# Mutating a minibinder against retinol dehydrogenase

The target was retinol dehydrogenase from Gnathostomata, possibly a single domain of it.

Target sequence: MASAPRTVLISGCSSGIGLELAVQLAQDPRQRYQVVATMRDLRKKEMLEAAAGEALGKTLTVAQLDVCNDESVAQCLDCIQEVDVLVNNAGVGLVGPLEGLSMDSMQNVFDTNFFGAIRLVKAVLPGMKKRRKGHIVVVSSVMGLQGVMFNDVYSASKFALEGFFESLAIQLLQFNIFISLVEPGPVVTDFEGKLMAQVSAAEFPGTDPETLAYFRDFYLPGSRELFRSVGQSPKDVAQAIAKVIGSTRPPLRKQTNVRYLPLPALKALDPSGSLYVRTAHSLLFRWPRLLHLGLRCLACGCLPARVWPR

Starting binder: SKDLAAVIAYYLFAMFIIRKAKNIDPGDEEALERAREKAKEIVKIMKEIYDDDDLDEEEYKSKLQRMLKIIYR

The predicted pose of the binder on its target:
Amino acid sequence: MASAPRTVLISGCSSGIGLELAVQLAQDPRQRYQVVATMRDLRKKEMLEAAAGEALGKTLTVAQLDVCNDESVAQCLDCIQEVDVLVNNAGVGLVGPLEGLSMDSMQNVFDTNFFGAIRLVKAVLPGMKKRRKGHIVVVSSVMGLQGVMFNDVYSASKFALEGFFESLAIQLLQFNIFISLVEPGPVVTDFEGKLMAQVSAAEFPGTDPETLAYFRDFYLPGSRELFRSVGQSPKDVAQAIAKVIGSTRPPLRKQTNVRYLPLPALKALDPSGSLYVRTAHSLLFRWPRLLHLGLRCLACGCLPARVWPR
Amino acid sequence: SKDLAAVIAYYLFAMFIIRKAKNIDPGDEEALERAREKAKEIVKIMKEIYDDDDLDEEEYKSKLQRMLKIIYR
Repeated sequence: MASAPRTVLISGCSSGIGLELAVQLAQDPRQRYQVVATMRDLRKKEMLEAAAGEALGKTLTVAQLDVCNDESVAQCLDCIQEVDVLVNNAGVGLVGPLEGLSMDSMQNVFDTNFFGAIRLVKAVLPGMKKRRKGHIVVVSSVMGLQGVMFNDVYSASKFALEGFFESLAIQLLQFNIFISLVEPGPVVTDFEGKLMAQVSAAEFPGTDPETLAYFRDFYLPGSRELFRSVGQSPKDVAQAIAKVIGSTRPPLRKQTNVRYLPLPALKALDPSGSLYVRTAHSLLFRWPRLLHLGLRCLACGCLPARVWPR
Repeated sequence: SKDLAAVIAYYLFAMFIIRKAKNIDPGDEEALERAREKAKEIVKIMKEIYDDDDLDEEEYKSKLQRMLKIIYR
């Protein structure tokens, strides 16, 4: 009776977090979920299908969905009777000196990361309101909680998600509909690896030589080391999302990497924002080795517990 | 130096926040309020480190020691 599975629609499942989440939910030992795993290009479905194994065609189906296309959204939803959980996961990255990024690439980031999420919400929300039941999960980022150097546009798109869904969450509680913003730090994926390779080869026209040299010779190597040393696997992030989906009282926000908890706290306690900007500048330009060391120490408990108060 | 002191202060703040997040029951409102008040004191010292350009090394050390005292109080 109470065993009817919840239908979970997930965008961006060809790889990474979306793939891992789709598989974990489809293989739930309690069989709580019916997963609709989607991707823009069905030619990329092989990795998901192989990982799904016996769940394919039973608890997991694959569908085409381009979050940038209204007709694609409508066609995908026509095949689904009810969406109990929407996972807005589809996204694209953009990294580099601002002067060298095209306006078209910036617009594409917003159309995918921000407006793509909105198109899906607009499609599922009327049904959720009628049933007075739903859960909208948004894969955001710690870069939606504070700006990060050379990620200006990507961070802006994630900030837009944070503001939009916080605003919407206020209203939707009236309808017994919950919103959860999941905020990973660095995640080690094939997508991240390909992005870094492309960025390393890019020219960034219009960028002064000092900025370009810093970006290529210092920022990019440091970023790769940060991902290697403190990055999470897509599997670990998917586990955190699955736990949010399975919760009877889901949180509004969930950061998946404890090393990043102090940053929102600092912004709440220093509304001017100058401490964050100055500290980030000091870490990135003066003491970059302490960035990696400090982030690892924050999670591993390198100092004895008796040194810190309860 | 100023930049080093500021980084150290941030990591002391960060360690405080993470420990309190791990160790305080979300339903214990009194403990959360005490932690919040300590966090405000700590951030005030962090602002002193950044806002005054004329501090010498002993003054930076003194401010970091004050942070530690609050953390362990």

All structures and outcomes here were computed predictions, not laboratory measurements.

## Step 1: p.Arg19Tyr and p.Asp51Glu

In the binder, Arg19 on helix 1 grazed target Pro309, while Asp51 on helix 2 had no steady partner. Together, p.Arg19Tyr and p.Asp51Glu were predicted to weaken binding greatly, so the starting design remained the parent sequence. The variant could not be placed reliably on the target, and the sparse original contacts did not explain why.

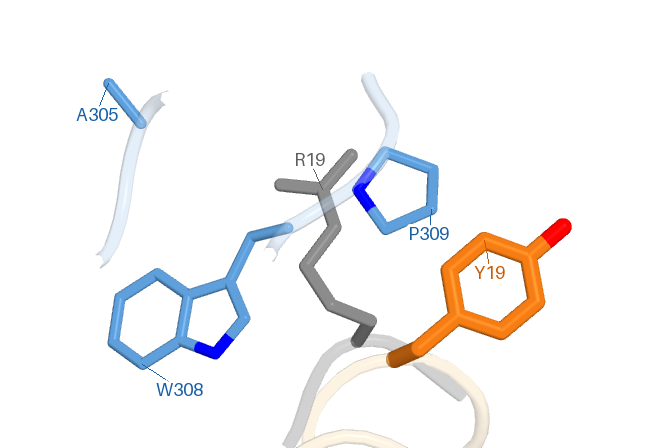
The p.Arg19Tyr site, with the old side chain gray, the new one orange, and target Ala305, Trp308 and Pro309 blue. Here and below, any dashes link polar atoms that lie close in one sampled model; the text goes by what most predictions agree on, which may be fewer bonds.

## Step 2: p.Val7Phe and p.Phe13Trp

Both mutations enlarged helix 1 residues: Val7 sat against target Ser282, Leu283, Trp287 and Leu290, and Phe13 against target Pro262, Ala265, Leu266 and Leu269. With this pair, predicted binding came out far weaker than for the parent sequence, which was kept. No dependable pose emerged; either larger side chain may have crowded a snug hydrophobic fit.

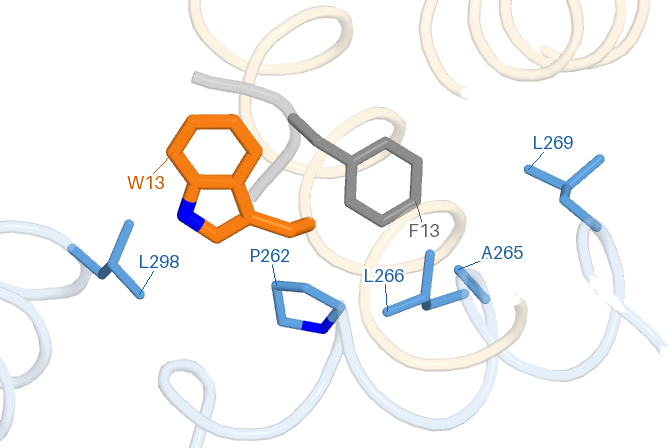
The p.Phe13Trp mutation, overlaid on the parent pose beside target Pro262, Ala265, Leu266 and Leu269.

## Step 3: p.Lys20Asn and p.Lys22Leu

Near the end of helix 1, Lys20 made no lasting contact and Lys22 brushed target Ala299. According to the structural model, replacing both sharply decreased binding, and the pair was dropped. The binder's position became uncertain. Losing positive charge might have mattered, but the contacts offered no explanation.

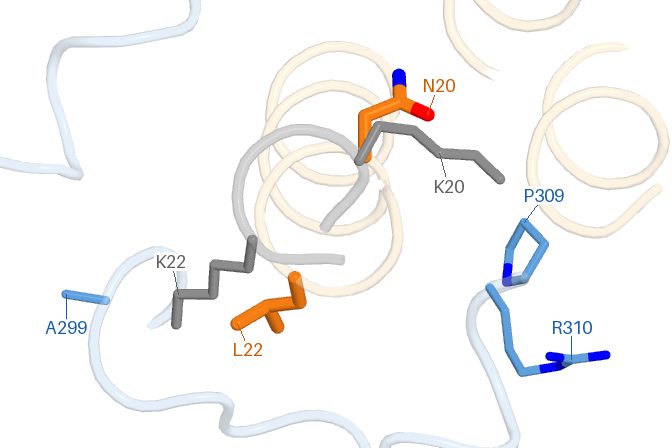
Mutations p.Lys22Leu and p.Lys20Asn, overlaid on the parent pose with target Ala299, Pro309 and Arg310.

## Step 4: p.Ala14Gly and p.Asp51Glu

Ala14, midway along helix 1, nestled against target Pro262 and Leu298; Asp51 had no regular contact. These mutations left the design a much weaker predicted binder and were discarded. No convincing complex formed. Glycine may have loosened the helix and removed a useful methyl group, although p.Asp51Glu, shared with step 1, could also have contributed.

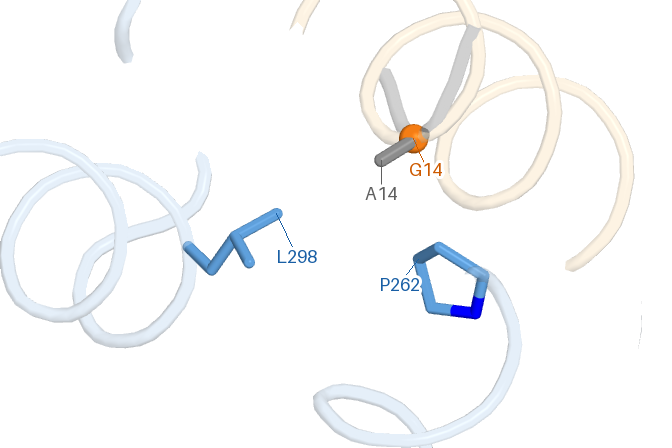
The p.Ala14Gly site with target Pro262 and Leu298.

## Step 5: p.Asp3Tyr and p.Lys47Ile

Asp3, early in helix 1, formed a salt bridge with target Arg286 and a hydrogen bond with target Ser282. Lys47 on helix 2 paired with target Asp270 and leaned on target Leu275. The mutations weakened modelled binding severely and were not kept. The pose was unresolved, plausibly because neither replacement could complement the target's charges.

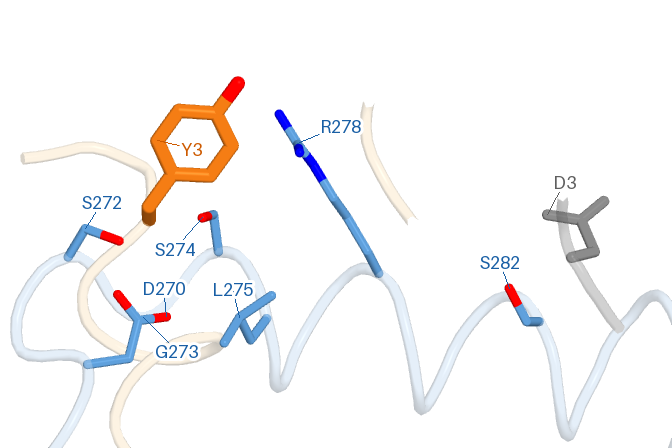
The p.Asp3Tyr mutation, superimposed on the parent pose with target Leu275, Arg278 and Ser282.

## Step 6: p.Phe13Glu, p.Met15Trp, p.Ile18Val and p.Asn23Ala

Along helix 1, Phe13 covered the patch around target Leu266, Met15 met target Leu303 and Trp308, Ile18 met target Pro262 and Leu298, and Asn23 skimmed target Arg310. With these mutations, computed binding came out far below that of the parent sequence, which stayed. No reliable pose was found. A carboxylate facing nonpolar residues made Glu13 a suspect, though its effect was not isolated.

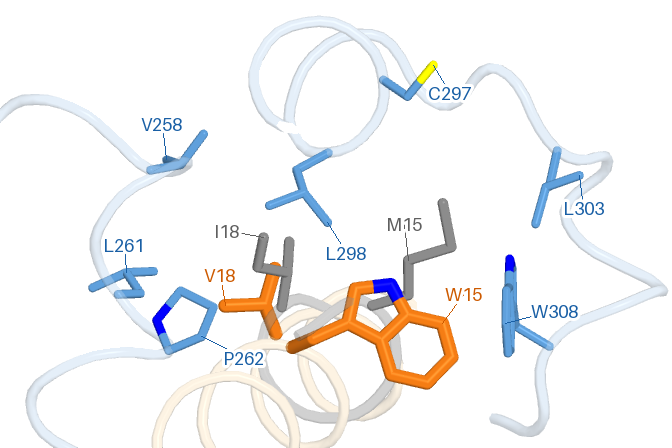
Mutations p.Met15Trp and p.Ile18Val, overlaid on the parent pose with target Pro262, Leu298, Leu303 and Trp308.

## Step 7: p.Tyr11Phe and p.Arg19Tyr

Tyr11 on helix 1 lay against target Leu283, Leu290, Gly294 and Leu298, hydrogen-bonding to the target backbone at Leu290 and Leu291. Arg19 grazed target Pro309. In the structural model, the pair greatly decreased binding and was set aside. Placement was uncertain, and the lost hydroxyl could not be singled out, since p.Arg19Tyr had already accompanied a large loss.

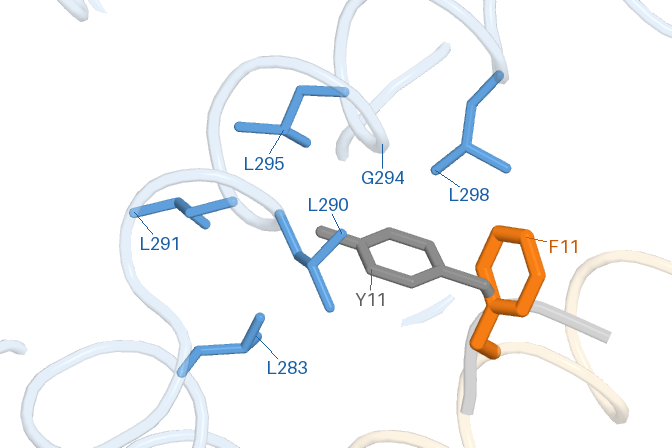
The p.Tyr11Phe mutation, laid onto the parent pose beside target Leu283, Leu290, Leu291 and Gly294.

## Step 8: p.Tyr10Thr, p.Leu12Phe, p.Phe13Glu and p.Lys47His

Tyr10 rested on target Pro262, Leu263, Leu266 and Thr279, one helical turn from binder Phe13. Leu12 had no steady partner, and Lys47 bridged to target Asp270. The set made the design a far weaker predicted binder and was abandoned. It had no trustworthy pose, perhaps because aromatic packing and a dependable positive charge were removed together.

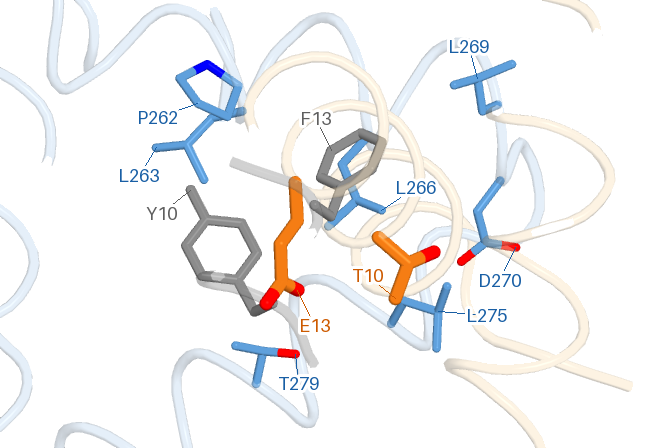
Mutations p.Phe13Glu and p.Tyr10Thr, overlaid on the parent pose with target Pro262, Leu263, Leu266 and Thr279.

## Step 9: p.Ala6Leu, p.Tyr11Met, p.Met15Gly and p.Tyr72Ala

Ala6 on helix 1 made no steady contact, while Tyr11 bound around target Leu290. Met15 touched target Leu303 and Trp308, and Tyr72 on helix 3 touched target Trp308 and Pro309. The combination had essentially no effect on predicted binding, and the parent sequence was retained.

Leu6 now brushed target Leu275, Arg278 and Thr279, while Met11, Gly15 and Ala72 made only light contacts. Binder Asp3 gained a salt bridge to target Arg278, but binder Tyr50 lost its hydrogen bonds to the target backbone. Gains may have offset losses; in this combination, the original side chains at 11, 15 and 72 appeared dispensable.

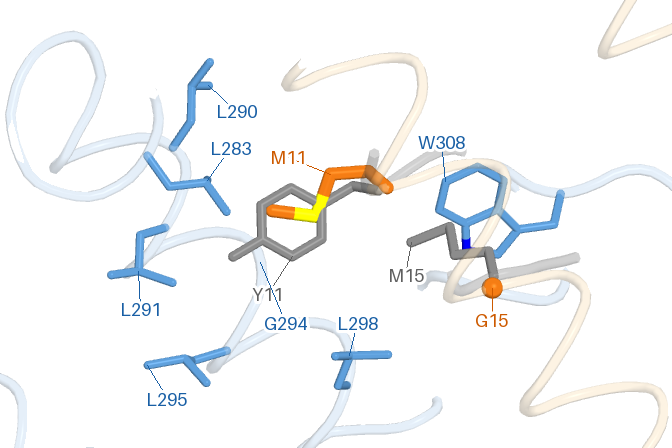
Mutations p.Tyr11Met and p.Met15Gly with target Leu283, Leu290, Gly294 and Trp308.

## Step 10: p.Asp3Tyr, p.Arg19Phe, p.Ala21Leu and p.Val43Glu

Asp3 engaged target Ser282 and Arg286, Arg19 and Ala21 grazed target Pro309 and Leu261 respectively, and Val43 on helix 2 rested against target Leu269. With these mutations, expected binding came out much weaker than for the parent sequence, which stood. The complex was poorly defined. Losing the Asp3 salt bridge and placing a charge against leucine were both plausible causes.

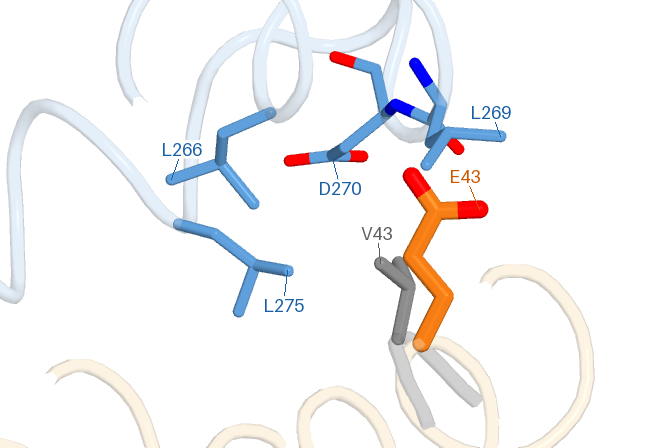
The p.Val43Glu mutation, superimposed on the parent pose with target Leu266, Leu269, Asp270 and Leu275.

## Step 11: p.Leu12Phe, p.Phe13Met, p.Ile17Leu and p.Arg19Pro

Phe13 and Ile17 shared target Pro262 and Ala265, whereas Leu12 had no stable contact and Arg19 only skimmed target Pro309. According to the model, the mutations decreased binding steeply, and none was kept. No credible pose remained. Proline could have distorted helix 1, and the reshaped side chains at 13 and 17 may have fitted less well.

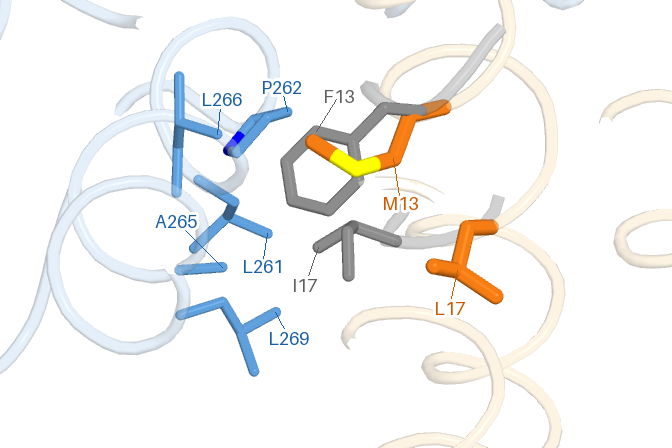
Mutations p.Phe13Met and p.Ile17Leu, overlaid on the parent pose with target Leu261, Pro262, Ala265 and Leu266.

## Step 12: p.Tyr11Val, p.Phe13Leu, p.Arg19Tyr and p.Lys40Phe

Tyr11 and Phe13 covered the patches around target Leu290 and Leu266 respectively. Arg19 grazed target Pro309, and Lys40 on helix 2 brushed target Leu269. The mutations left a much weaker binder in the prediction and were rejected. Its placement was unreliable; losing the Phe13 ring was one possible cause, confounded by the other changes, including p.Arg19Tyr.

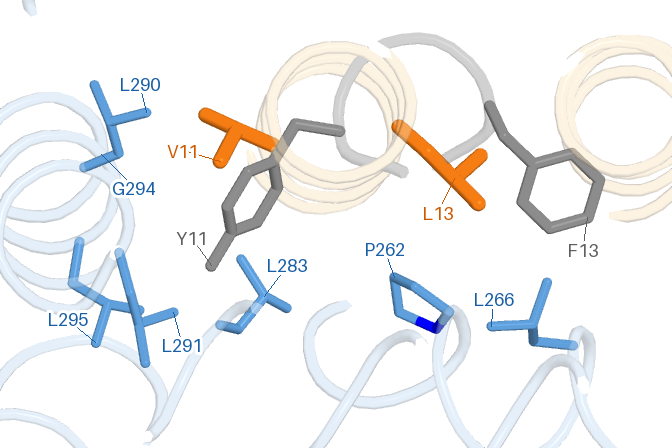
Mutations p.Tyr11Val and p.Phe13Leu with target Pro262, Leu266, Leu283 and Leu290.

## Step 13: p.Tyr10Phe and p.Lys47Arg

Tyr10 lay on target Pro262, Leu263, Leu266 and Thr279, while Lys47 paired with target Asp270 and touched target Leu275. These mutations improved predicted binding, and the variant became the parent sequence.

Phe10 stayed against target Leu263, Leu266 and Thr279. Arg47 preserved the salt bridge and the leucine contact, adding a hydrogen bond to the backbone of target Leu269. Phenylalanine may have suited the largely nonpolar patch, and arginine offered longer reach and more hydrogen-bond donors, but neither was tested alone.

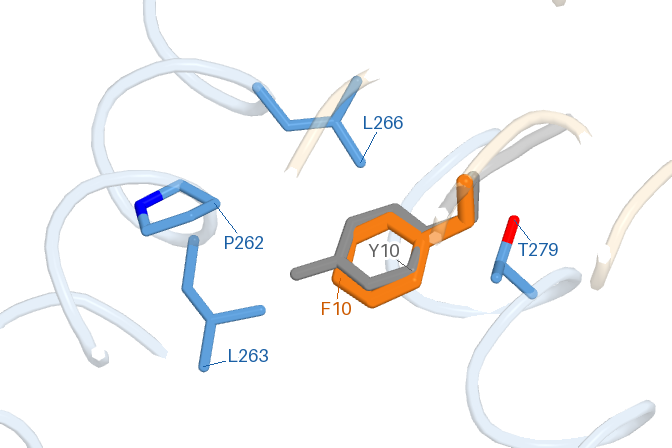
The p.Tyr10Phe site with target Pro262, Leu263, Leu266 and Thr279.

## Step 14: p.Val7Leu and p.Phe13Leu

In the new parent sequence, Val7 contacted target Ser282, Leu283 and Leu290, and Phe13 still covered target Pro262, Ala265, Leu266 and Leu269. With leucine at both positions, modelled binding came out far weaker, so the parent sequence was kept. The variant found no settled pose, suggesting that shape mattered beyond hydrophobicity at one or both sites.

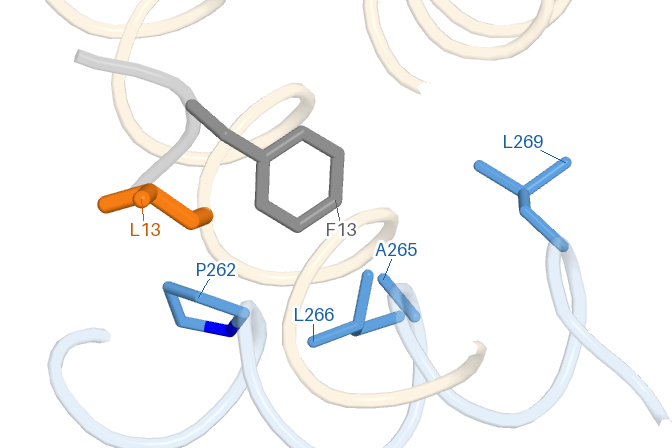
The p.Phe13Leu mutation, laid onto the parent pose with target Pro262, Ala265, Leu266 and Leu269.

## Step 15: p.Ala6Leu, p.Tyr11Met, p.Arg19Gly and p.Lys20Ala

Ala6 and Lys20 lacked steady partners, and Arg19 now grazed target Ala305. Tyr11 touched target Leu283 and Gly294 and hydrogen-bonded to the backbone of target Leu290. According to the structural model, the mutations increased binding, and all four entered the parent sequence.

Leu6 settled against target Arg278 and Ala20 against target Trp308. Met11 only brushed target Leu290 and Gly294, as Gly19 did target Pro304 and Trp308. Binder Asp3 again gained a salt bridge to target Arg278. Since p.Ala6Leu and p.Tyr11Met had also appeared in the neutral step 9, the difference may have come from small residues at 19 and 20 accommodating target Trp308, or from retaining binder Met15 and Tyr72. The parent sequence had also changed in between.

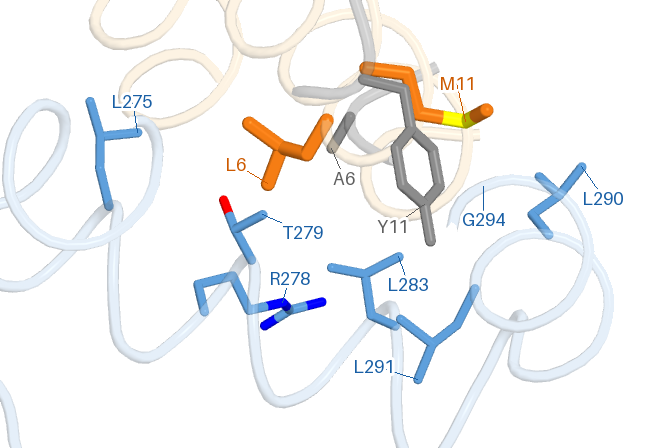
Mutations p.Tyr11Met and p.Ala6Leu with target Arg278, Leu283, Leu290 and Gly294.

## Step 16: p.Met15Phe, p.Ala20Pro, p.Ala39Leu and p.Ile71Arg

Met15, Ala20 and the helix 3 residue Ile71 lay against target Val307, Trp308 and Pro309 respectively, while Ala39 on helix 2 skimmed target Leu269. The mutations left the design a far weaker predicted binder and were dropped. No clear pose emerged. Proline may have disrupted helix 1, or the other replacements may have fitted these nonpolar contacts poorly.

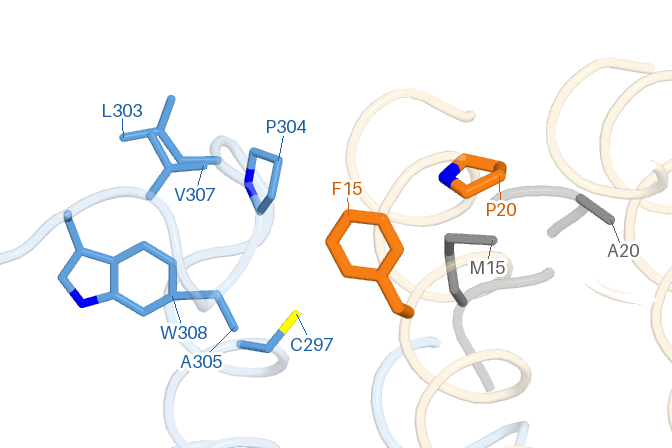
Mutations p.Met15Phe and p.Ala20Pro with target Pro304, Val307 and Trp308.

## Step 17: p.Asp3Thr, p.Met15Lys, p.Arg47Lys and p.Tyr72Glu

Asp3 formed salt bridges with target Arg278 and Arg286, and Arg47 bonded to target Asp270, Ser272 and Ser274. Met15 and Tyr72 touched target Val307, with Tyr72 also reaching target Pro309. The mutations were predicted to weaken binding greatly and were not adopted.

Thr3 hydrogen-bonded to target Trp287 but made no salt bridge, while Lys47 kept only the bridge to target Asp270. Lys15 grazed target Leu303 and Trp308, and Glu72 had no steady partner. The decline probably reflected combined losses of charge pairing and nonpolar packing.

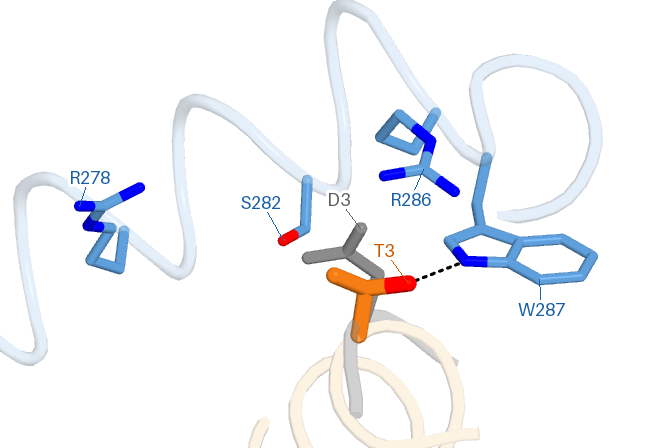
The p.Asp3Thr site with target Arg278, Ser282, Arg286 and Trp287.

## The resulting design

The best design came from step 15 and carried p.Ala6Leu, p.Tyr10Phe, p.Tyr11Met, p.Arg19Gly, p.Lys20Ala and p.Lys47Arg. It was predicted to bind far better than the starting design, with a confidently modelled interface.

Final binder: SKDLALVIAFMLFAMFIIGAAKNIDPGDEEALERAREKAKEIVKIMREIYDDDDLDEEEYKSKLQRMLKIIYR

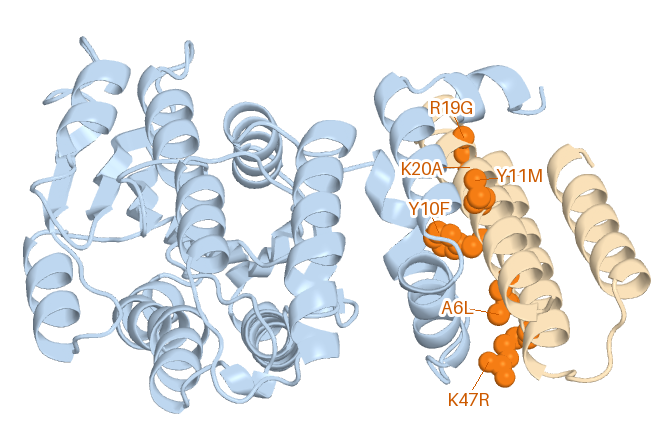
The whole final complex, with the target pale blue, the binder pale orange and side chains differing from the start as orange spheres.

## What the predictions favored

Because mutations always came in groups, preferences at single positions remained inferences. The predictions favored a closely fitted hydrophobic face on binder helix 1. Phe10, Phe13, Ala14, Ile17 and Ile18 covered the surface around target Pro262 and Leu266, with compact Val7 against target Leu283 and Leu290, and Leu6 against target Arg278. Binder Val43, Met46 and Tyr50 extended this face from helix 2.

Around that core, the predictions favored complementary charges: aspartate at binder position 3 for target Arg278 and Arg286, and arginine at 47 for target Asp270. Target Val307 to Pro309 appeared best served by small residues at binder positions 19 and 20, alongside Met15, Ile71 and Tyr72. Position 11 accepted methionine as well as tyrosine.

The changes to avoid, on this evidence, were replacing binder Phe13, enlarging Val7, removing the charges at 3 or 47, charging nonpolar contact positions, putting an aromatic ring at 19, and introducing proline into helix 1.